# Shaping a minibinder against CheD

The target is the probable chemoreceptor glutamine deamidase CheD of Trichlorobacter lovleyi: MSEQDGSPIRKYFLFPGATHVDAEECEITTVLGSCVAVCLWDQRHGGGGMNHFMLPLWNGEGLATPKYGSIAMERLLEQVLAIGARKEHLVAKVFGGANLLSTSSAACPIGERNIELAMTQLEEWRIAVVATDLGGRVGRKIIMNTMTGVVLLGRGKQQNQ

The starting binder has 78 residues: MTEKELKKILGLYLAGVKSEKSDKLSEEELELFNKAGDTPEGFDFIIAVEELLIKTDDFEEVFEKAAKIVLKAIKKRR

This is the structural model for those sequences.
Amino acid sequence: MSEQDGSPIRKYFLFPGATHVDAEECEITTVLGSCVAVCLWDQRHGGGGMNHFMLPLWNGEGLATPKYGSIAMERLLEQVLAIGARKEHLVAKVFGGANLLSTSSAACPIGERNIELAMTQLEEWRIAVVATDLGGRVGRKIIMNTMTGVVLLGRGKQQNQ
Amino acid sequence: MTEKELKKILGLYLAGVKSEKSDKLSEEELELFNKAGDTPEGFDFIIAVEELLIKTDDFEEVFEKAAKIVLKAIKKRR
Repeated sequence: MSEQDGSPIRKYFLFPGATHVDAEECEITTVLGSCVAVCLWDQRHGGGGMNHFMLPLWNGEGLATPKYGSIAMERLLEQVLAIGARKEHLVAKVFGGANLLSTSSAACPIGERNIELAMTQLEEWRIAVVATDLGGRVGRKIIMNTMTGVVLLGRGKQQNQ
Repeated sequence: MTEKELKKILGLYLAGVKSEKSDKLSEEELELFNKAGDTPEGFDFIIAVEELLIKTDDFEEVFEKAAKIVLKAIKKRR
């Protein structure tokens, strides 16, 4: 009989605007261009989650949805604390924010603004950022394990044709 | 990836973004997204759709532009 090594790890794919938090082990996968994902993990007890936001600040018009970084960051922290994590145990890992539409324009790229929002908010919350992979000109795929806090990272490949 | 697979990814991606929920995919659908993320064409397609969504909230416009990307990807292979 084949080896039985426990149940398969629960897996999720995180779309822009979504947040997933889990007190038990799961893997959360997302793909990031100019968007940013923030991963929070309770390094003492395990458990954590990930957001994925597209735009830095809600401008006061329409619905205040988590596609905006300011909303997504608060939702992530709120949900992580709700599963029993303690803020003083949290560490963060931050990914994404690529500049995929580089131009000669002086305008600040969306990716850079998203990075700045995430890093500024984490500093205000005094949550240590222990890993980053930010900016650049290629997208990223990440997979977070909510129990171990490990984030696997793959970068996009350039076309050579 | 086939045209059918890319179109399915587009539909699922847009539905997921619209609902703001990521926990409703079947195991088969999750495998499709994992395959896309591990395939240069699928990875680039997901990124392209994301970048379109940054520029506009008009899901019909995103769908139309993404469909053109699918056609280009197929033509580039052959």

The site on CheD includes an aromatic patch (Phe13, Phe15), a surface around Val31 and Lys141, and loops bearing Ser34 and Met54. All structures and effects described are a model's predictions, and real binding may differ.

Below, target residues are marked "CheD"; all others are the binder's. Each round alters the current lead, initially the starting binder, and changes carry forward only where stated.

## The central surface and its flanks

Problem 1. Leu30 rests on CheD Tyr12 and Phe13, Gly37 grazes CheD Lys141, Phe43 lies against CheD Val31 and Lys141, and Ile54 meets CheD Met54 and Ile110. Will CheD be bound less tightly after p.Leu30Trp, p.Gly37Ser, p.Phe43Tyr and p.Ile54Leu?

Solution. Yes, less tightly, the model predicts. Ser37 and Tyr43 add hydrogen bonds, but Tyr43 leaves CheD Lys141, Trp30 leaves CheD Phe13, and Leu54 leaves CheD Ile110. The bonds may not repay the lost packing.

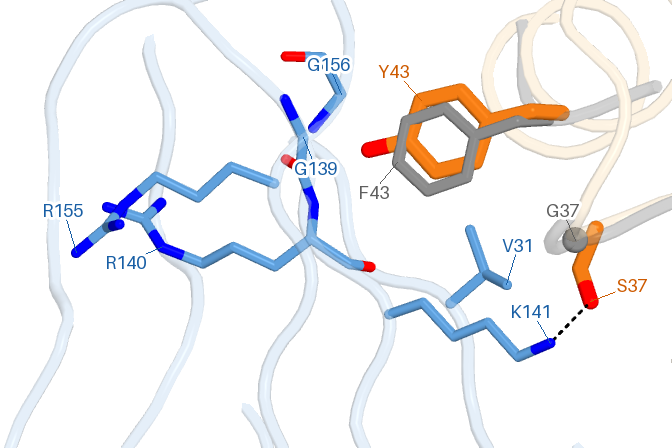
Changes p.Phe43Tyr and p.Gly37Ser near CheD Val31 and Lys141, with old side chains gray, new ones orange and target residues blue. Here and below, any dashes link polar atoms that lie close in one sampled model; only those that persist from model to model count as bonds in the text.

Problem 2. Leu25 touches CheD Phe15, Ile47 covers CheD Val31 through Gly33, and Glu51 hydrogen-bonds to CheD Ser34. Is binding preserved with p.Leu25Asn, p.Ile47Gln and p.Glu51Thr?

Solution. No, predicted binding is greatly reduced. Asn25 and Gln47 bond to the target's backbone, while Thr51 shifts to CheD Leu101. Replacing hydrophobic packing with polar groups is a plausible cost.

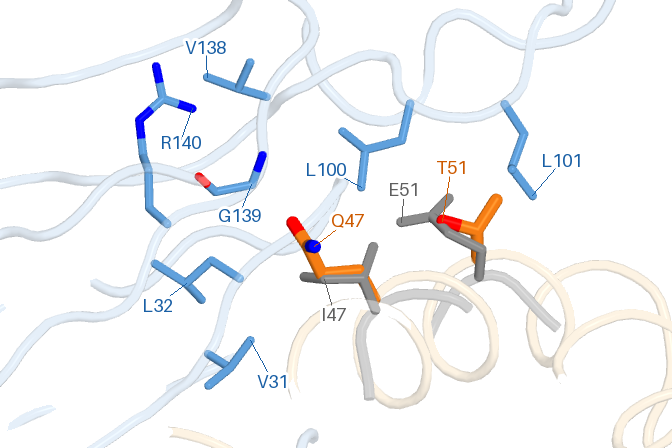
Changes p.Ile47Gln and p.Glu51Thr near CheD Val31, Leu100 and Gly139.

Problem 3. Ile54 contacts CheD Met54, Lys55 brushes CheD Leu101, Asp57 forms a salt bridge with CheD Lys67, and Lys76 has no steady partner. Do p.Ile54Val, p.Lys55Met, p.Asp57Trp and p.Lys76Gln hold CheD more firmly than the current lead does?

Solution. No, less firmly, by prediction. Val54 retains its neighbors, Met55 meets CheD Leu101, and Trp57 reaches CheD Pro56 and Trp58. Losing the salt bridge, along with Leu30's aromatic contacts, may outweigh these gains.

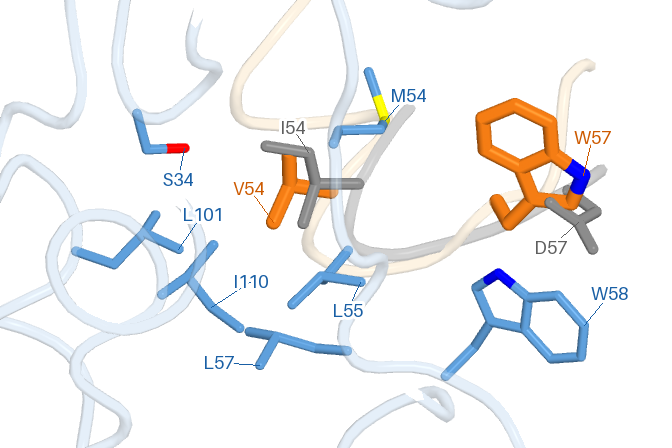
Changes p.Ile54Val and p.Asp57Trp near CheD Met54 and Trp58.

Problem 4. Gly37 grazes CheD Lys141, Glu50 hydrogen-bonds to CheD Gly33 and His52, and Leu71 lacks steady contact. Do p.Gly37Ala, p.Glu50Asn and p.Leu71Glu affect binding at all?

Solution. Yes, they slightly strengthen predicted binding and carry forward. Ala37 nestles against CheD Lys141, and Asn50 bonds to the backbone of CheD Val31. The added methyl may help, and a neutral amide may be easier to bury than a charge.

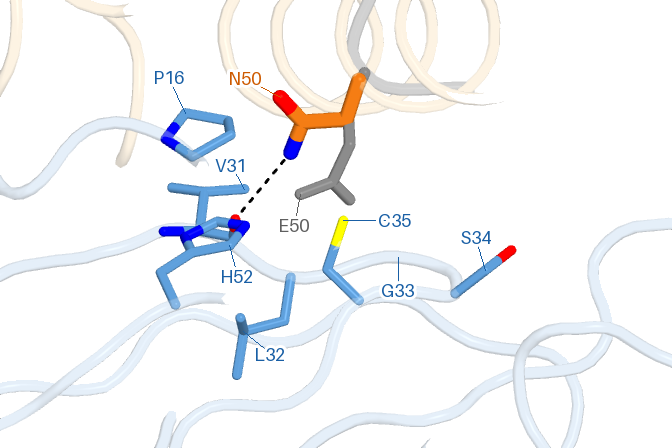
Change p.Glu50Asn near CheD Val31, Gly33 and His52.

## The rim of the site

Problem 5. Glu20 has no steady partner, Ser22 skims CheD His20, Ile46 touches CheD Val31, and Leu53 rests on CheD Met54. Will CheD be bound less tightly after p.Glu20Trp, p.Ser22Tyr, p.Ile46Val and p.Leu53Thr?

Solution. Yes, far less tightly in the model. Trp20 reaches CheD Pro66, Tyr22 reaches CheD Phe15, and Val46 keeps CheD Val31, but Thr53 nearly loses CheD Met54. Added loop bulk apparently cannot offset thinner packing along the binder's third helix.

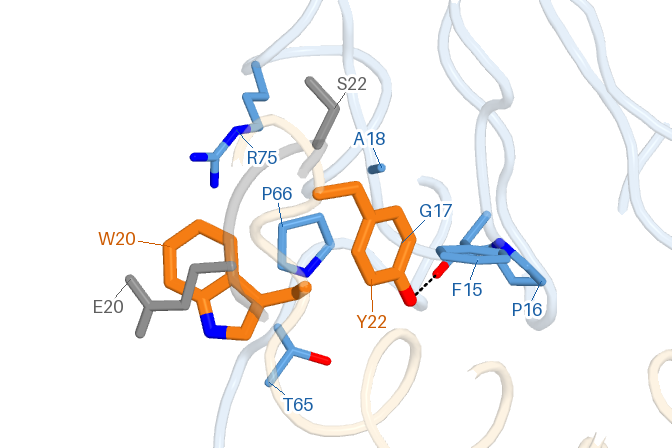
Changes p.Ser22Tyr and p.Glu20Trp near CheD Phe15, Pro16 and Pro66.

Problem 6. Asn34 only brushes CheD Thr29; Lys7 and Pro40 make no lasting contact. Is binding preserved with p.Lys7Glu, p.Asn34Leu and p.Pro40Glu?

Solution. Predicted binding is preserved and slightly improved, so these changes stay. Leu34 settles on CheD Thr29, plausibly suiting its methyl group, while Glu40 just reaches the oppositely charged CheD Lys157.

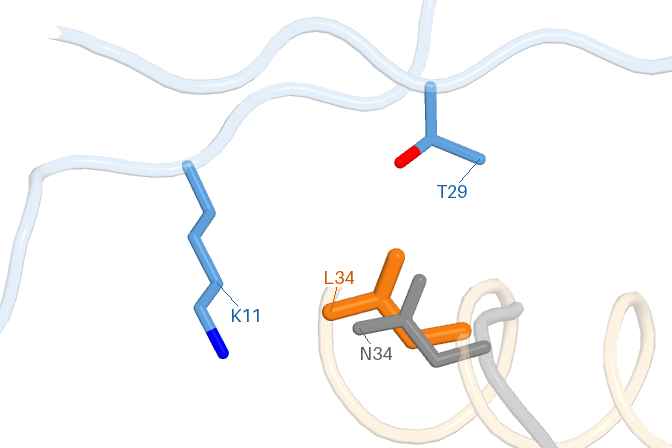
Change p.Asn34Leu near CheD Lys11 and Thr29.

## The aromatic contacts

Problem 7. Gly16 grazes the aromatic patch, Phe33 covers it, Phe43 lies against CheD Val31, and Asn50 bonds to that residue's backbone. Do p.Gly16Ala, p.Phe33Ile, p.Phe43Trp and p.Asn50Tyr leave CheD bound more firmly?

Solution. No, the computed hold is much weaker. Ala16 and Ile33 touch the patch, and Trp43 and Tyr50 gain neighbors, yet Val17 and Leu30 lose contacts. The larger rings may push the binder out of position.

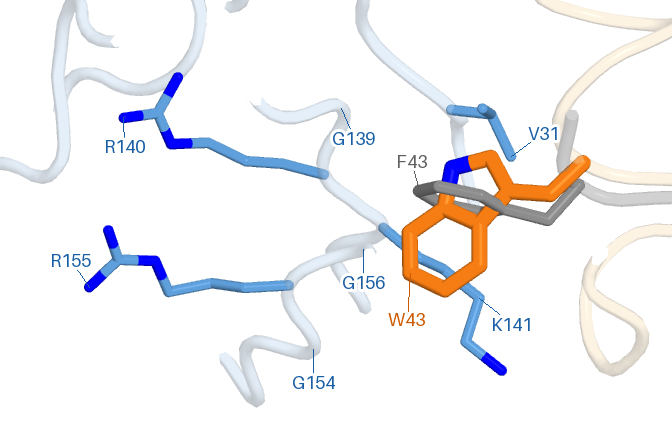
Change p.Phe43Trp near CheD Val31, Lys141 and Arg155.

Problem 8. Tyr13 spans the aromatic patch, Leu34 meets CheD Thr29, and Ala37 touches CheD Lys141, Asp38's salt-bridge partner. Do p.Tyr13Phe, p.Leu34Arg, p.Ala37Gly and p.Asp38Glu do anything to binding?

Solution. Yes, they sharply weaken predicted binding. Binder Phe13 loses CheD Phe13, Arg34 finds no steady partner, and Gly37 and Glu38 scarcely reach CheD Lys141. The salt bridge seems to depend on length as well as charge, though any of these losses could matter.

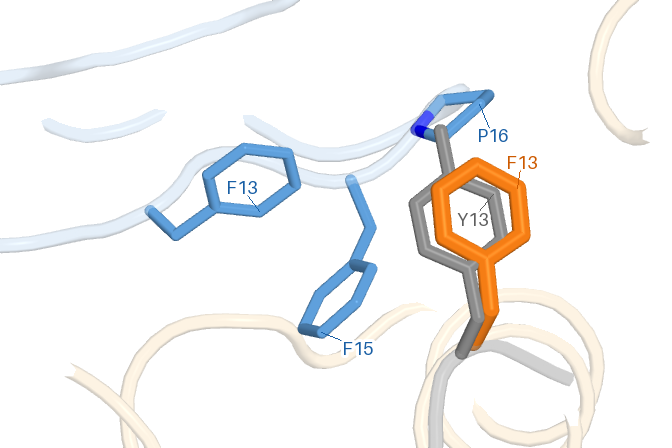
Change p.Tyr13Phe near CheD Phe13, Phe15 and Pro16.

Problem 9. Gly16 skims CheD Phe15, Glu20 now touches CheD Pro66, Phe33 covers the aromatic patch, and Ala67 lacks steady contact. Will CheD be bound less tightly after p.Gly16Met, p.Glu20Gly, p.Phe33Met and p.Ala67Ser?

Solution. No, slightly more tightly by prediction, making this the current lead. Gly20 gives up its contact, Met33 keeps the patch, and Met16 leans on CheD Phe15. Flexible methionine often fits aromatic faces well, which may help here.

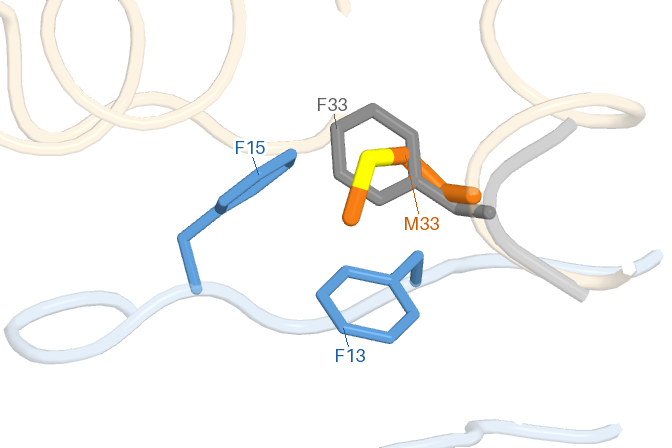
Change p.Phe33Met near CheD Phe13 and Phe15.

## Between the target's Met54 loop and aromatic patch

Problem 10. Leu34 touches CheD Lys11 and Thr29, Val49 has no steady partner, and Ile54 sits among CheD Ser34, Cys35, Met54 and Ile110. Is binding preserved with p.Leu34Glu, p.Val49Ile and p.Ile54Glu?

Solution. Yes, essentially preserved in the model; the current lead stays. Glu34 merely grazes CheD Lys11, and Ile49 remains unengaged. Glu54 keeps CheD Met54 and takes over hydrogen bonding to CheD Ser34 from Glu51, perhaps offsetting lost packing.

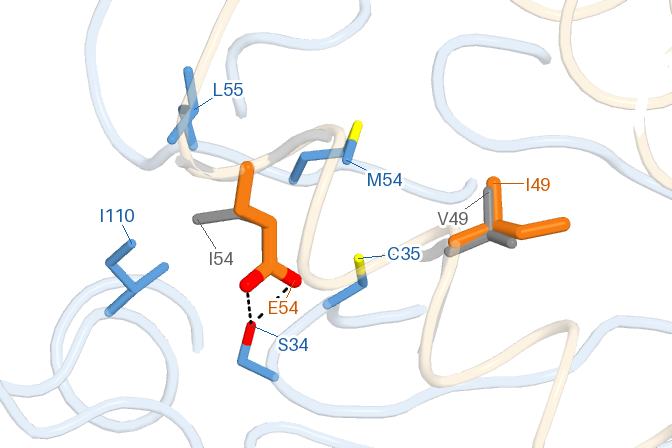
Changes p.Ile54Glu and p.Val49Ile with CheD Ser34, Met54 and Ile110.

Problem 11. Met16 and Met33 lie on the aromatic patch, while Thr56 makes no lasting contact. Do p.Met16Gly, p.Met33Phe and p.Thr56Ser give a firmer hold than the current lead?

Solution. No, the predicted hold is about as firm. Gly16 almost loses CheD Phe15, but Phe33 covers the patch, and Ser22 gains possibly compensating hydrogen bonds to its backbone.

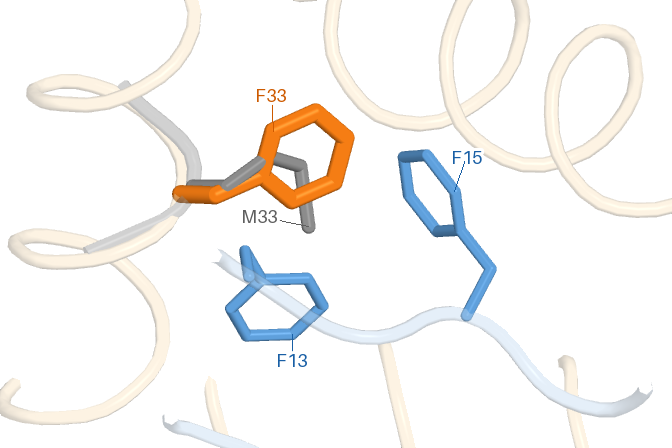
Change p.Met33Phe near CheD Phe13 and Phe15.

Problem 12. Met16 touches CheD Phe15, Glu40 now pairs with CheD Lys157, Ile54 contacts CheD Cys35, Met54 and Ile110, and Ser67 is unengaged. Do p.Met16Gly, p.Glu40Pro, p.Ile54Val and p.Ser67Ala affect binding at all?

Solution. Not really; the computed effect is neutral. Pro40 loses the salt bridge and Gly16 most of its contact, while Val54 retains CheD Met54 and Ile110. Ser22 again bonds to the patch's backbone, perhaps balancing the losses.

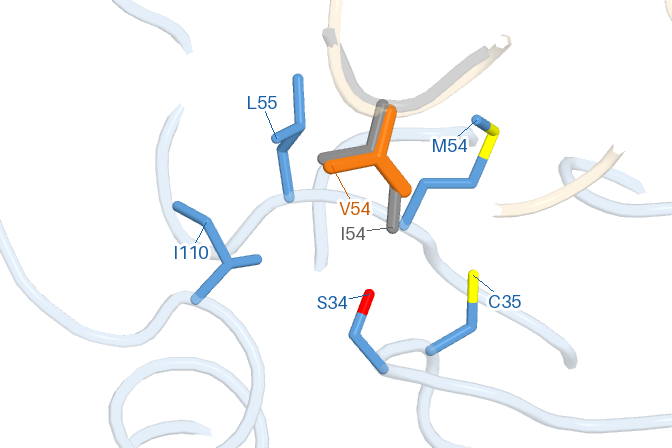
Change p.Ile54Val near CheD Met54 and Ile110.

Problem 13. Tyr13 and Met33 share the aromatic patch, and Asp38 pairs with CheD Lys141. Will CheD be bound less tightly after p.Tyr13Phe, p.Met33Tyr and p.Asp38Trp?

Solution. Yes, less tightly, the model predicts. Tyr33 keeps the patch, and Trp38 lies against CheD Lys141 and Ile143. As in round 8, the salt bridge disappears and binder Phe13 misses CheD Phe13; either could explain the decline.

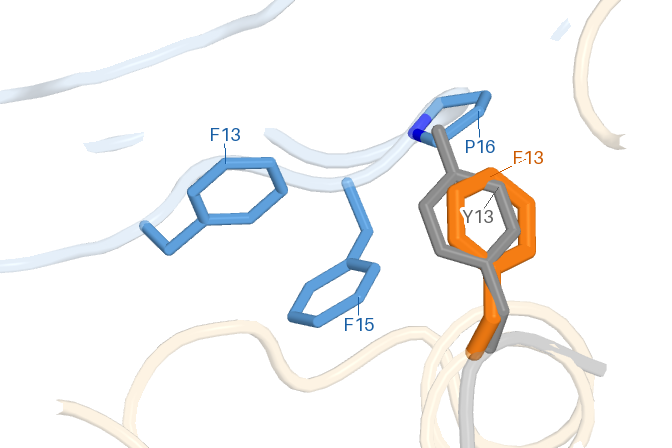
Change p.Tyr13Phe beside CheD Phe13, Phe15 and Pro16.

## The binder's loops and third helix

Problem 14. Ile9, Lys24, Thr39 and Asp44 all lack steady target contacts. Is binding preserved with p.Ile9Val, p.Lys24Gly, p.Thr39Asn and p.Asp44Asn?

Solution. It is preserved and slightly improved by prediction, and the changes carry forward. The new residues also lack contacts, leaving no direct explanation. Ser22 now bonds to CheD His20 and Asp23 meets CheD Tyr12, so the loop may have resettled.

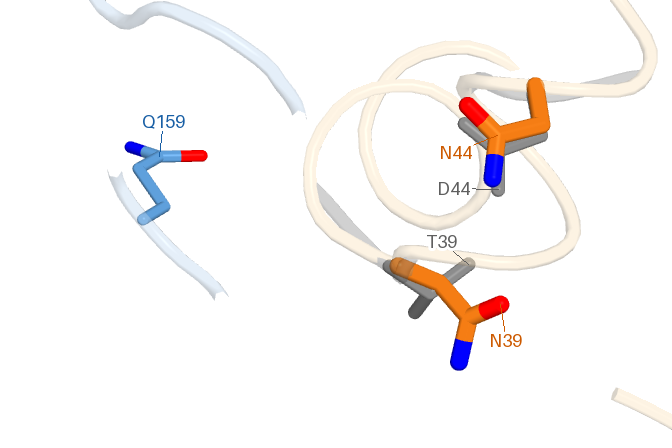
Changes p.Asp44Asn and p.Thr39Asn with CheD Gln159.

Problem 15. Leu12 brushes CheD Phe15, Met16 rests on it, Glu51 bonds to CheD Ser34, and Ala73 is unengaged. Do p.Leu12Ile, p.Met16Arg, p.Glu51Lys and p.Ala73Met leave CheD bound more firmly?

Solution. No, about as firmly in the model. Ile12 and Arg16 both contact CheD Phe15. Lys51 keeps CheD Leu100 without bonding to CheD Ser34, suggesting those bonds are dispensable or compensated.

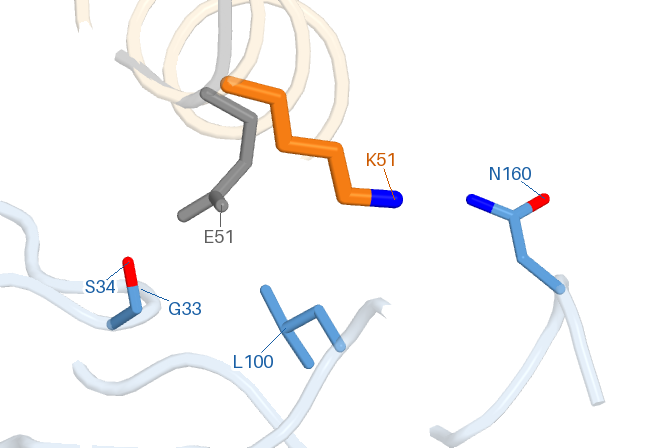
Change p.Glu51Lys near CheD Ser34 and Leu100.

Problem 16. Ser22 hydrogen-bonds to CheD Thr19 and His20, Leu34 touches CheD Thr29, and Ile47 meets CheD Val31 and Gly139. Do p.Ser22Val, p.Leu34His and p.Ile47Trp do anything to binding?

Solution. Yes, they weaken predicted binding. His34 bonds to CheD Thr29, but Val22 lacks serine's bonding hydroxyl, and Trp47 leaves CheD Val31 for CheD Gly33 and Val138. Those losses plausibly dominate.

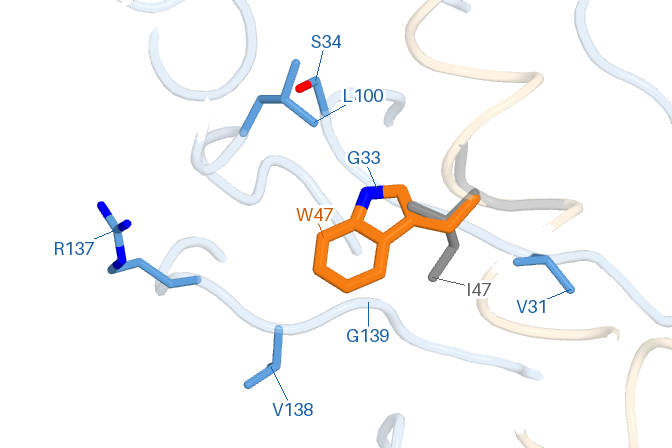
Change p.Ile47Trp near CheD Val31, Val138 and Gly139.

## What CheD wants from a binder

The best design comes from round 14 and also carries the changes of rounds 4, 6 and 9. These slight steps add up to far better predicted binding than the start, with a confidently modelled interface.

Its sequence is: MTEKELEKVLGLYLAMVKSGKSDGLSEEELELMLKAADNEEGFNFIIAVNELLIKTDDFEEVFEKASKIVEKAIKKRR

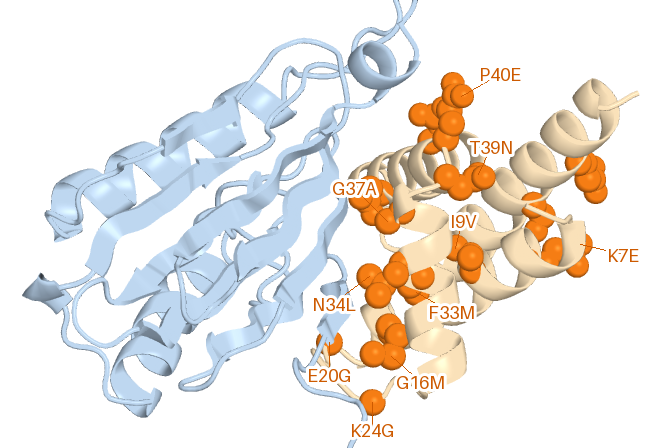
The whole complex, with CheD pale blue, the binder pale orange and side chains differing from the start as orange spheres.

The predictions favor hydrophobic cover on and beside the aromatic patch, from Tyr13, Val17, Leu25, Leu30 and methionine or phenylalanine at 33. They favor Phe43, Ile46 and Ile47 around CheD Val31, with Leu53 and Ile54 toward CheD Met54. Compact residues complete the fit: Ala37 and negatively charged Asp38 at CheD Lys141, and Ser22 and Asn50 for hydrogen bonds.

Binder positions 16, 40, 51 and 54 appear more tolerant. The predictions disfavor variants with larger rings at 43, 47 or 50, polar replacements at 25, 47 or 53, or loss of the Asp38 or Asp57 salt bridges. Because every round combines changes, these preferences remain inferences.